# Reading a nanobody interface with the ribonuclease P protein

The target is the protein component of ribonuclease P from Chloroflexota: MERHKKRQLRQEALAAGPRGFNMISLRNRADFERVRRTGRSWTHPFAVLVAGANNLPHSRFGFVASRQVGNAVVRNRSKRVLRAAVRATITQVPAGWDVILIARNGLRQRGLAEALVALRHLLRAAALRQPSAAAGA

The starting binder is a 117-residue nanobody: QLQLVESGGGLVQAGGSLRLSCTASGSANFMKWFRQGPGKEREFVAVIRVSNGNTYYVDSVKGRFTISRDNAKNTLYLQMNSLKSEDTAVYYCAAQRGVNGTFYVYWGKGTRVTVSS

Predicted starting complex, target first:
Amino acid sequence: MERHKKRQLRQEALAAGPRGFNMISLRNRADFERVRRTGRSWTHPFAVLVAGANNLPHSRFGFVASRQVGNAVVRNRSKRVLRAAVRATITQVPAGWDVILIARNGLRQRGLAEALVALRHLLRAAALRQPSAAAGA
Amino acid sequence: QLQLVESGGGLVQAGGSLRLSCTASGSANFMKWFRQGPGKEREFVAVIRVSNGNTYYVDSVKGRFTISRDNAKNTLYLQMNSLKSEDTAVYYCAAQRGVNGTFYVYWGKGTRVTVSS
């Protein structure tokens, strides 16, 4: 497990696309509610991904942790872990989507490596991750 | 496959202007410019959403660079004004095309811009 996680993280770092695209936040309550109401969702034990198309030239990301995840300290850590996972994969996410990631109980006491595995699964399931460089050539 | 061909690069004095072009062999949903300076990683510069013309720029070029598109010619432009030595880079055109719930990103070969002091 750990050897595969380390190799996978190295390969993602090597396969990471051009940098410079800042992770842009989904900030206001109305946008959150619109995405939750009208978006599609995909579930993993560590997180739920909800996504809806937008009219912007870029994607925006929001992060939520339910009260079932724990107290405020646990919830904030869970959101920070998910935020870091998105930042590490941001260049592979297509433009034009509002995306909410909702931390679940399974993410408690997990770190970036586990969050990345979950996020890649969710993004693939939602068709929000670019295929490997070989597929795009 | 979508083919992208950049042109318009060259040598220009600091403070000068240059316009890059990128001709696409077909349609795309988003068109983008990236650049890679000597010894640096490739970085995002600008993007335009083809359907509505909305644009977004990295902070370092905002107010100096303008991305635009000619729909009839499938041609993307980058107007670069007030050029600085830091803008010296190979500039790449990129396109995001959606197909049946999947998307692909295509890259051009790049065009070199050198800004001399």

The site consists mostly of target loops. In the starting complex, the nanobody covers Asn54 to His58 and Pro94 to Gly96, with further contacts around Phe21 and along Leu128 to Gln130. Numbering runs sequentially along each chain and follows no antibody scheme.

All structures and outcomes here are computed predictions, not experimental measurements. Each round compares one replacement in the binder with the parent, meaning the best design so far.

## Round 1: Q96F

Q: What does Q96F do to the interaction with the target?

A: It greatly loosens the predicted interaction. Binder Gln96, early in the CDR3 loop, rests against target Pro94 and Ala95 and hydrogen-bonds to the Ala95 backbone. Phenylalanine's side chain cannot make that bond, which may be why the variant has no reliable pose. The parent stays.

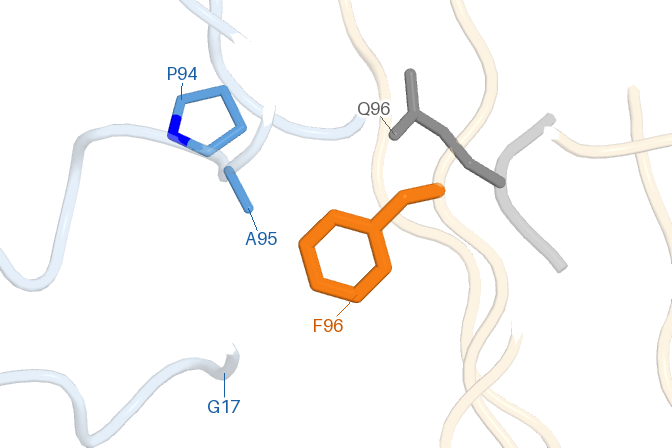
Q96F near target Gly17, Pro94 and Ala95, with the old side chain in gray, the new one in orange and target residues in blue. In every panel, a dashed line is a polar contact in that particular model; only those that persist from model to model count as bonds in the text.

## Round 2: V105T

Q: Is the V105T variant a poorer binder than the parent?

A: Yes, it is predicted to be far poorer. Binder Val105, in CDR3, touches target Gln130. Threonine has nearly the same shape but trades a methyl for a hydroxyl, and no convincing complex forms. Polarity seems unwelcome here, and valine is kept.

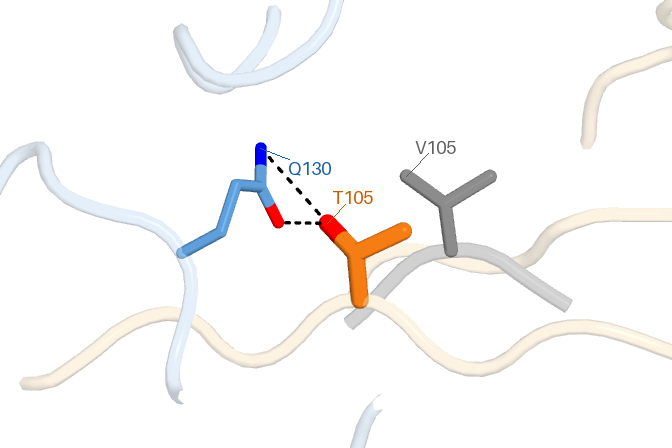
V105T beside target Gln130.

## Round 3: F103G

Q: Does F103G improve complementarity at the interface?

A: No, modelled binding worsens sharply. The ring of binder Phe103 bridges target Pro94 and the Leu128 to Gln130 stretch. Glycine leaves no side chain to fill that space, a likely reason the binder's placement becomes uncertain. Phe103 stays.

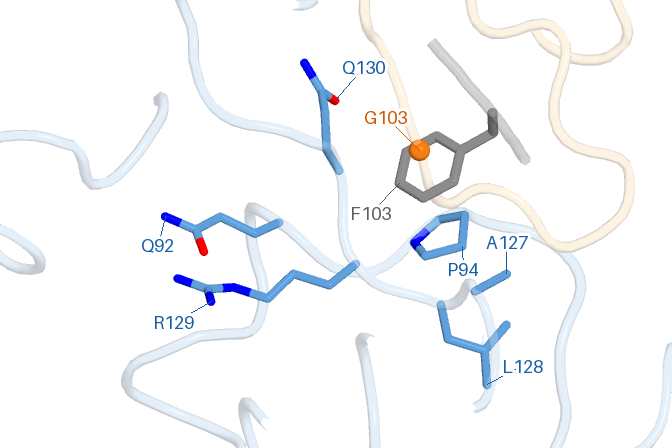
F103G laid onto the parent's pose, near target Pro94, Leu128, Arg129 and Gln130.

## Round 4: V105E

Q: How does V105E affect the interaction?

A: The predicted interaction becomes much looser. A longer, charged side chain replaces the valine against target Gln130, and no dependable pose emerges. Together with V105T, this suggests a preference for a compact, nonpolar residue. The parent is unchanged.

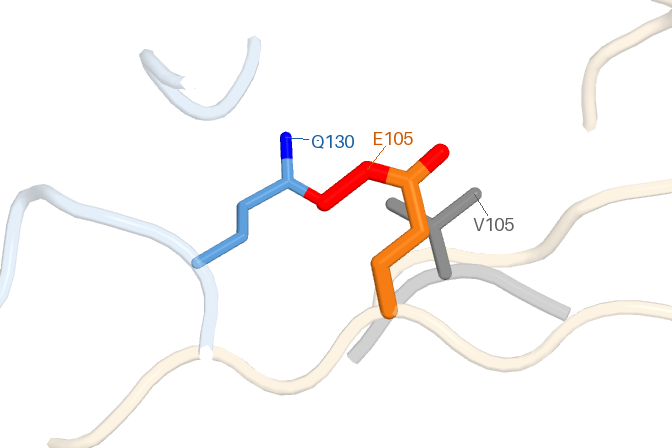
V105E next to target Gln130.

## Round 5: F30I

Q: Does F30I make a poorer binder than the parent?

A: Yes, a much poorer one in the prediction. Binder Phe30, in CDR1, spans two target loops by touching Pro57, Ala95 and Gly96. Isoleucine is also hydrophobic, but its branched shape may not substitute for a flat ring. The variant lacks a trustworthy pose and is dropped.

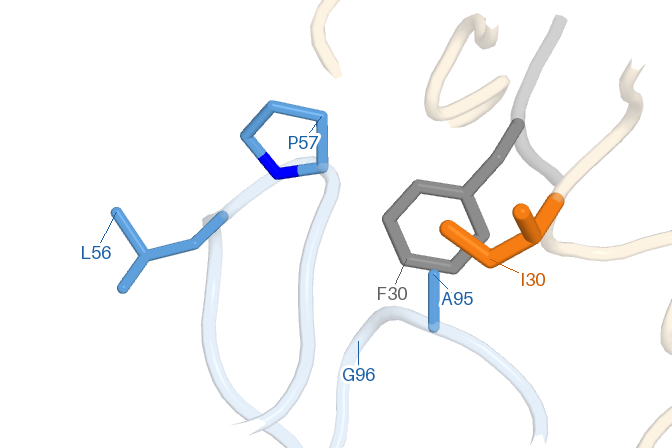
F30I among target Leu56, Pro57, Ala95 and Gly96.

## Round 6: Y104S

Q: Does Y104S give a better fit to the target?

A: No, computed binding is far worse. Binder Tyr104 only grazes target Pro131, yet the serine variant cannot be placed with confidence. The contacts do not explain so large a loss, though the ring might support the shape of CDR3. Tyrosine remains.

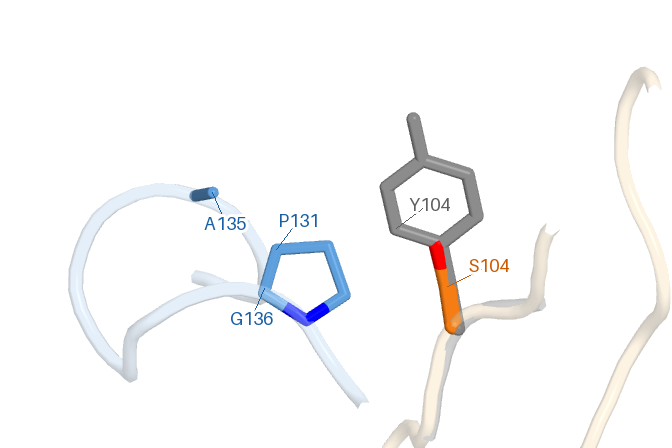
Y104S laid onto the parent's pose, with target Pro131, Ala135 and Gly136.

## Round 7: F30M

Q: What happens to the interaction with F30M?

A: It is predicted to loosen severely, with no well-defined complex. Methionine is flexible where isoleucine is branched, but neither replaces the ring against target Pro57, Ala95 and Gly96. Hydrophobicity alone appears insufficient, and the binder keeps Phe30.

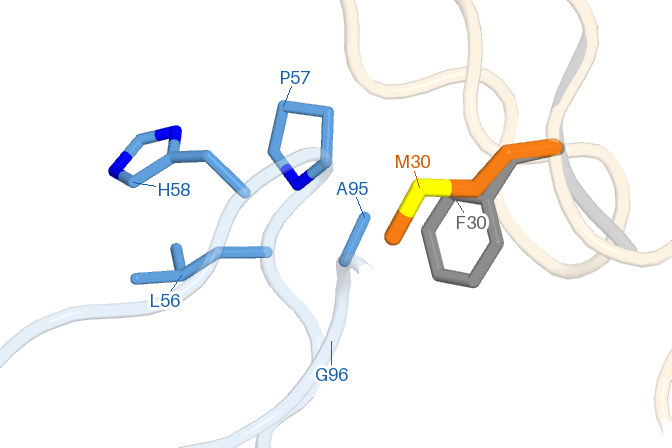
F30M overlaid on the parent's pose, near target Pro57, Ala95 and Gly96.

## Round 8: V47H

Q: Is the V47H variant a weaker binder than the parent?

A: Yes, it is expected to be far weaker. Binder Val47, just before CDR2, sits against target Pro57. Histidine is larger and more polar, so it probably suits that nonpolar ring poorly, although there is no reliable pose to inspect. Valine stays.

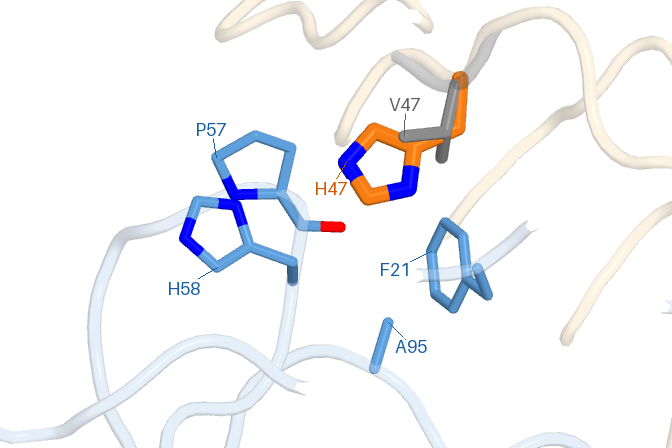
V47H laid onto the parent's pose, with target Phe21, Pro57, His58 and Ala95.

## Round 9: R49F

Q: Does R49F improve complementarity with the target?

A: No, predicted binding falls steeply. Binder Arg49, in CDR2, hydrogen-bonds to the backbone of target Asn54 and Leu56 while lying against Asn55 and Pro57. A phenyl ring offers packing surface but no donors for backbone carbonyls, which plausibly explains why no clear pose survives. Arginine is retained.

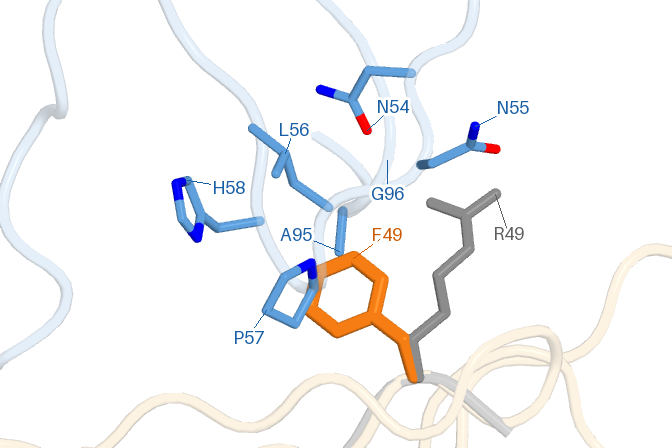
R49F overlaid on the parent's pose, beside target Asn54 to His58.

## Round 10: Y56L

Q: What does Y56L do to the interaction?

A: It tightens the predicted interaction. Binder Tyr56, just past CDR2, contacts target Ile24, Pro57 and His58, whereas leucine here touches only His58. Less contact does not itself explain a gain, but a smaller nonpolar side chain may let its neighbours settle more comfortably. This variant becomes the parent.

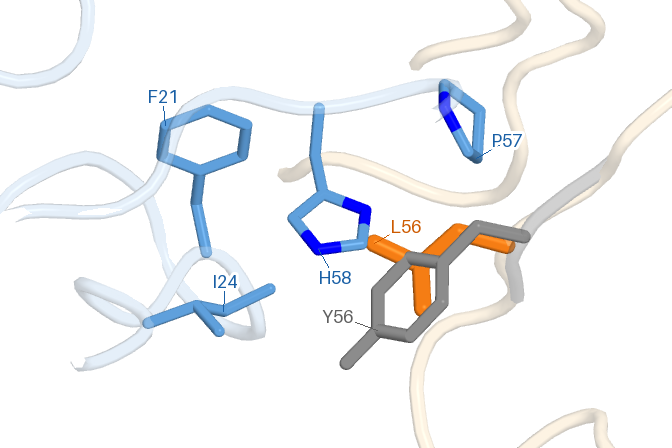
Y56L near target Phe21, Ile24, Pro57 and His58.

## Round 11: N100F

Q: Is the N100F variant a poorer binder than the parent?

A: No, it is predicted to be about equivalent. Binder Asn100, in CDR3, has no steady partner on the target. Phenylalanine reaches target Arg40, Trp42, Ala51 and Trp97, but the pose also shifts, perhaps offsetting whatever the new packing offers. The replacement is not carried forward.

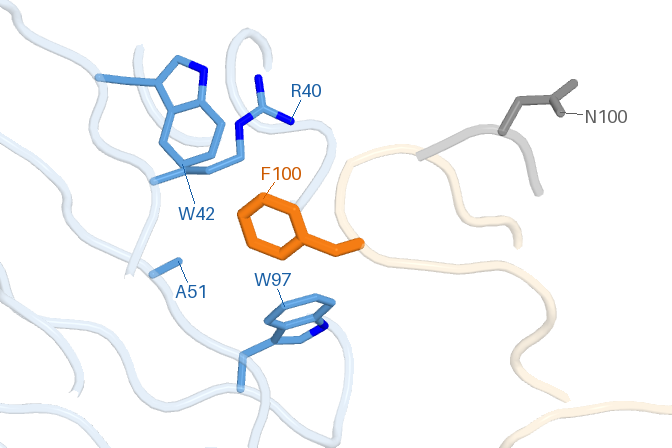
N100F with the parent laid onto the new pose, near target Arg40, Trp42, Ala51 and Trp97.

## Round 12: N54G

Q: Does N54G improve the fit at the interface?

A: Yes, modelled binding improves. In the current parent, binder Asn54 in CDR2 leans on target Pro57, which glycine only brushes. No added contact accounts for the gain; glycine may instead ease a turn or relieve crowding. N54G joins Y56L in the parent.

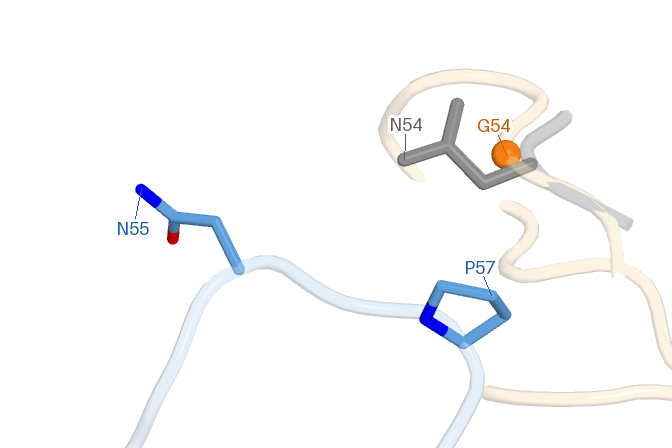
N54G beside target Asn55 and Pro57.

## Round 13: F103G

Q: What does F103G do to the interaction in this parent?

A: It again loosens the predicted interaction drastically. Binder Phe103 still lies across target Pro94 and Leu128 to Gln130, and without its ring there is no credible pose. The replacements around CDR2 evidently cannot compensate, so the parent stands.

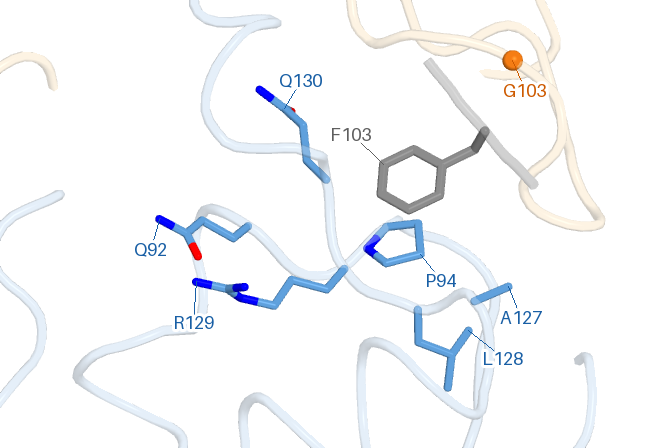
F103G laid onto the current parent's pose, near target Pro94 and Leu128 to Gln130.

## Round 14: V47T

Q: Does the V47T variant bind more poorly than the parent?

A: Yes, far more poorly in the prediction. Threonine keeps valine's contact with target Pro57, but elsewhere binder Phe103 loses touch with target Leu128 and Arg129. A hydroxyl against proline may disturb how the binder sits. As with histidine, polarity is a likely problem, and Val47 stays.

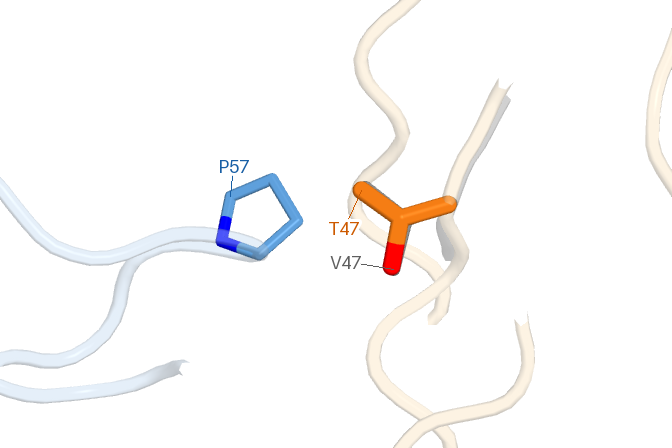
V47T beside target Pro57.

## Round 15: N100S

Q: Does N100S improve complementarity?

A: Yes, computed binding improves. Neither asparagine nor serine holds a steady contact with the target. The difference appears at binder Lys32, which now rests on target Ala134 and hydrogen-bonds to the backbone of Ala134 and Ala135. The effect seems indirect, perhaps through the shape of CDR3. N100S enters the parent.

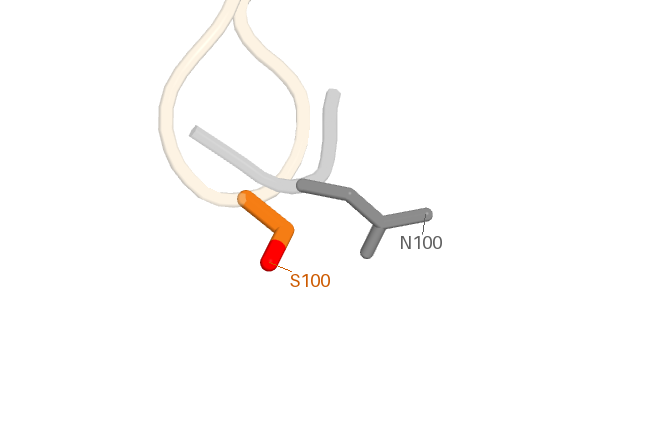
N100S, with no target residue close enough to be drawn.

## Round 16: F30I

Q: How does F30I affect the interaction in this parent?

A: It greatly loosens the modelled interaction. Isoleucine still touches target Pro57 and Ala95 but misses Gly96, and the pose shifts. Binder Phe34 picks up target Pro18, while binder Lys32 loses its hold on target Ala134 and Ala135. The ring at position 30 appears to help orient the binder, and it is kept.

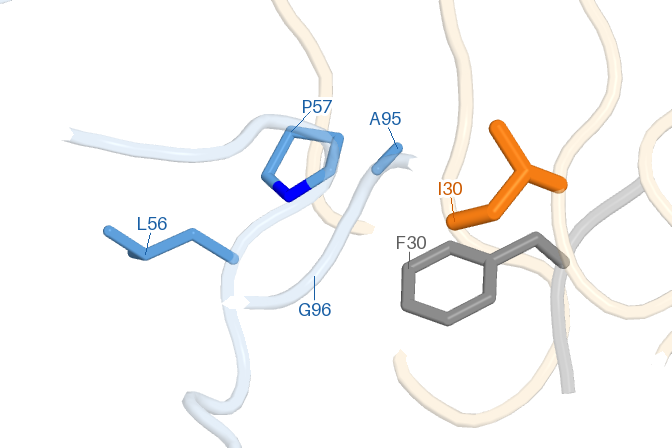
F30I near target Leu56, Pro57, Ala95 and Gly96.

## Round 17: N52S

Q: Is the N52S variant a poorer binder than the parent?

A: Yes, it is predicted to be poorer. Binder Asn52, in CDR2, hydrogen-bonds to the backbone of target Asn55. Serine hardly reaches that residue, so although it can form hydrogen bonds, it is probably too short for this one. Asn52 remains.

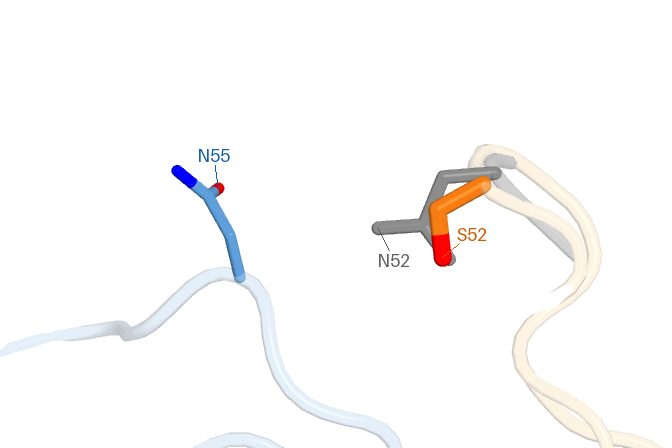
N52S beside target Asn55.

## The resulting design

The best design carries Y56L, N54G and N100S, and is predicted to bind far better than the start, with a confidently modelled interface.

Its sequence is: QLQLVESGGGLVQAGGSLRLSCTASGSANFMKWFRQGPGKEREFVAVIRVSNGGTLYVDSVKGRFTISRDNAKNTLYLQMNSLKSEDTAVYYCAAQRGVSGTFYVYWGKGTRVTVSS

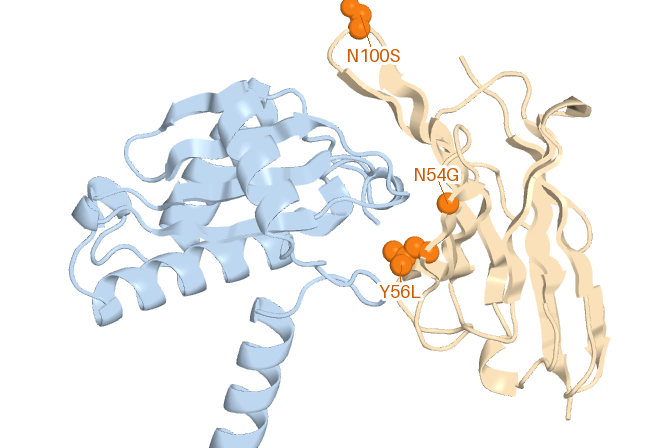
The whole final complex, with the target in pale blue, the binder in pale orange and the side chains that differ from the start as orange spheres.

## What this target wants from a binder

The predictions favor well-shaped nonpolar packing around target Pro57 and Pro94. Binder Phe30 links Pro57 to Ala95 and Gly96, and neither isoleucine nor methionine substitutes for its ring. Binder Phe103 links Pro94 to the Leu128 to Gln130 stretch and appears to need its bulk. Binder positions 47 and 105 favor compact, nonpolar valine, with even threonine proving costly.

They also favor polar side chains that can reach the target's backbone. Binder Arg49 and Asn52 bond to the target's Asn54 to Leu56 loop, and binder Gln96 bonds to target Ala95. In the final model, binder Lys32 also holds the backbone of target Ala134 to Gly136, while binder Phe34, Val105 and Trp107 lie against the same C-terminal tail. Lys32, Phe34 and Trp107 are never replaced, so their individual importance is untested.

The predicted gains come from smaller binder residues: leucine at 56, glycine at 54 and serine at 100. Extra contact is no guarantee, as phenylalanine at 100 shows, and sparse contact does not make a residue expendable, as binder Tyr104 shows. The predictions argue against removing the rings at 30, 103 and 104, adding polarity at 47 or 105, or giving up the hydrogen bonds made from 49, 52 and 96.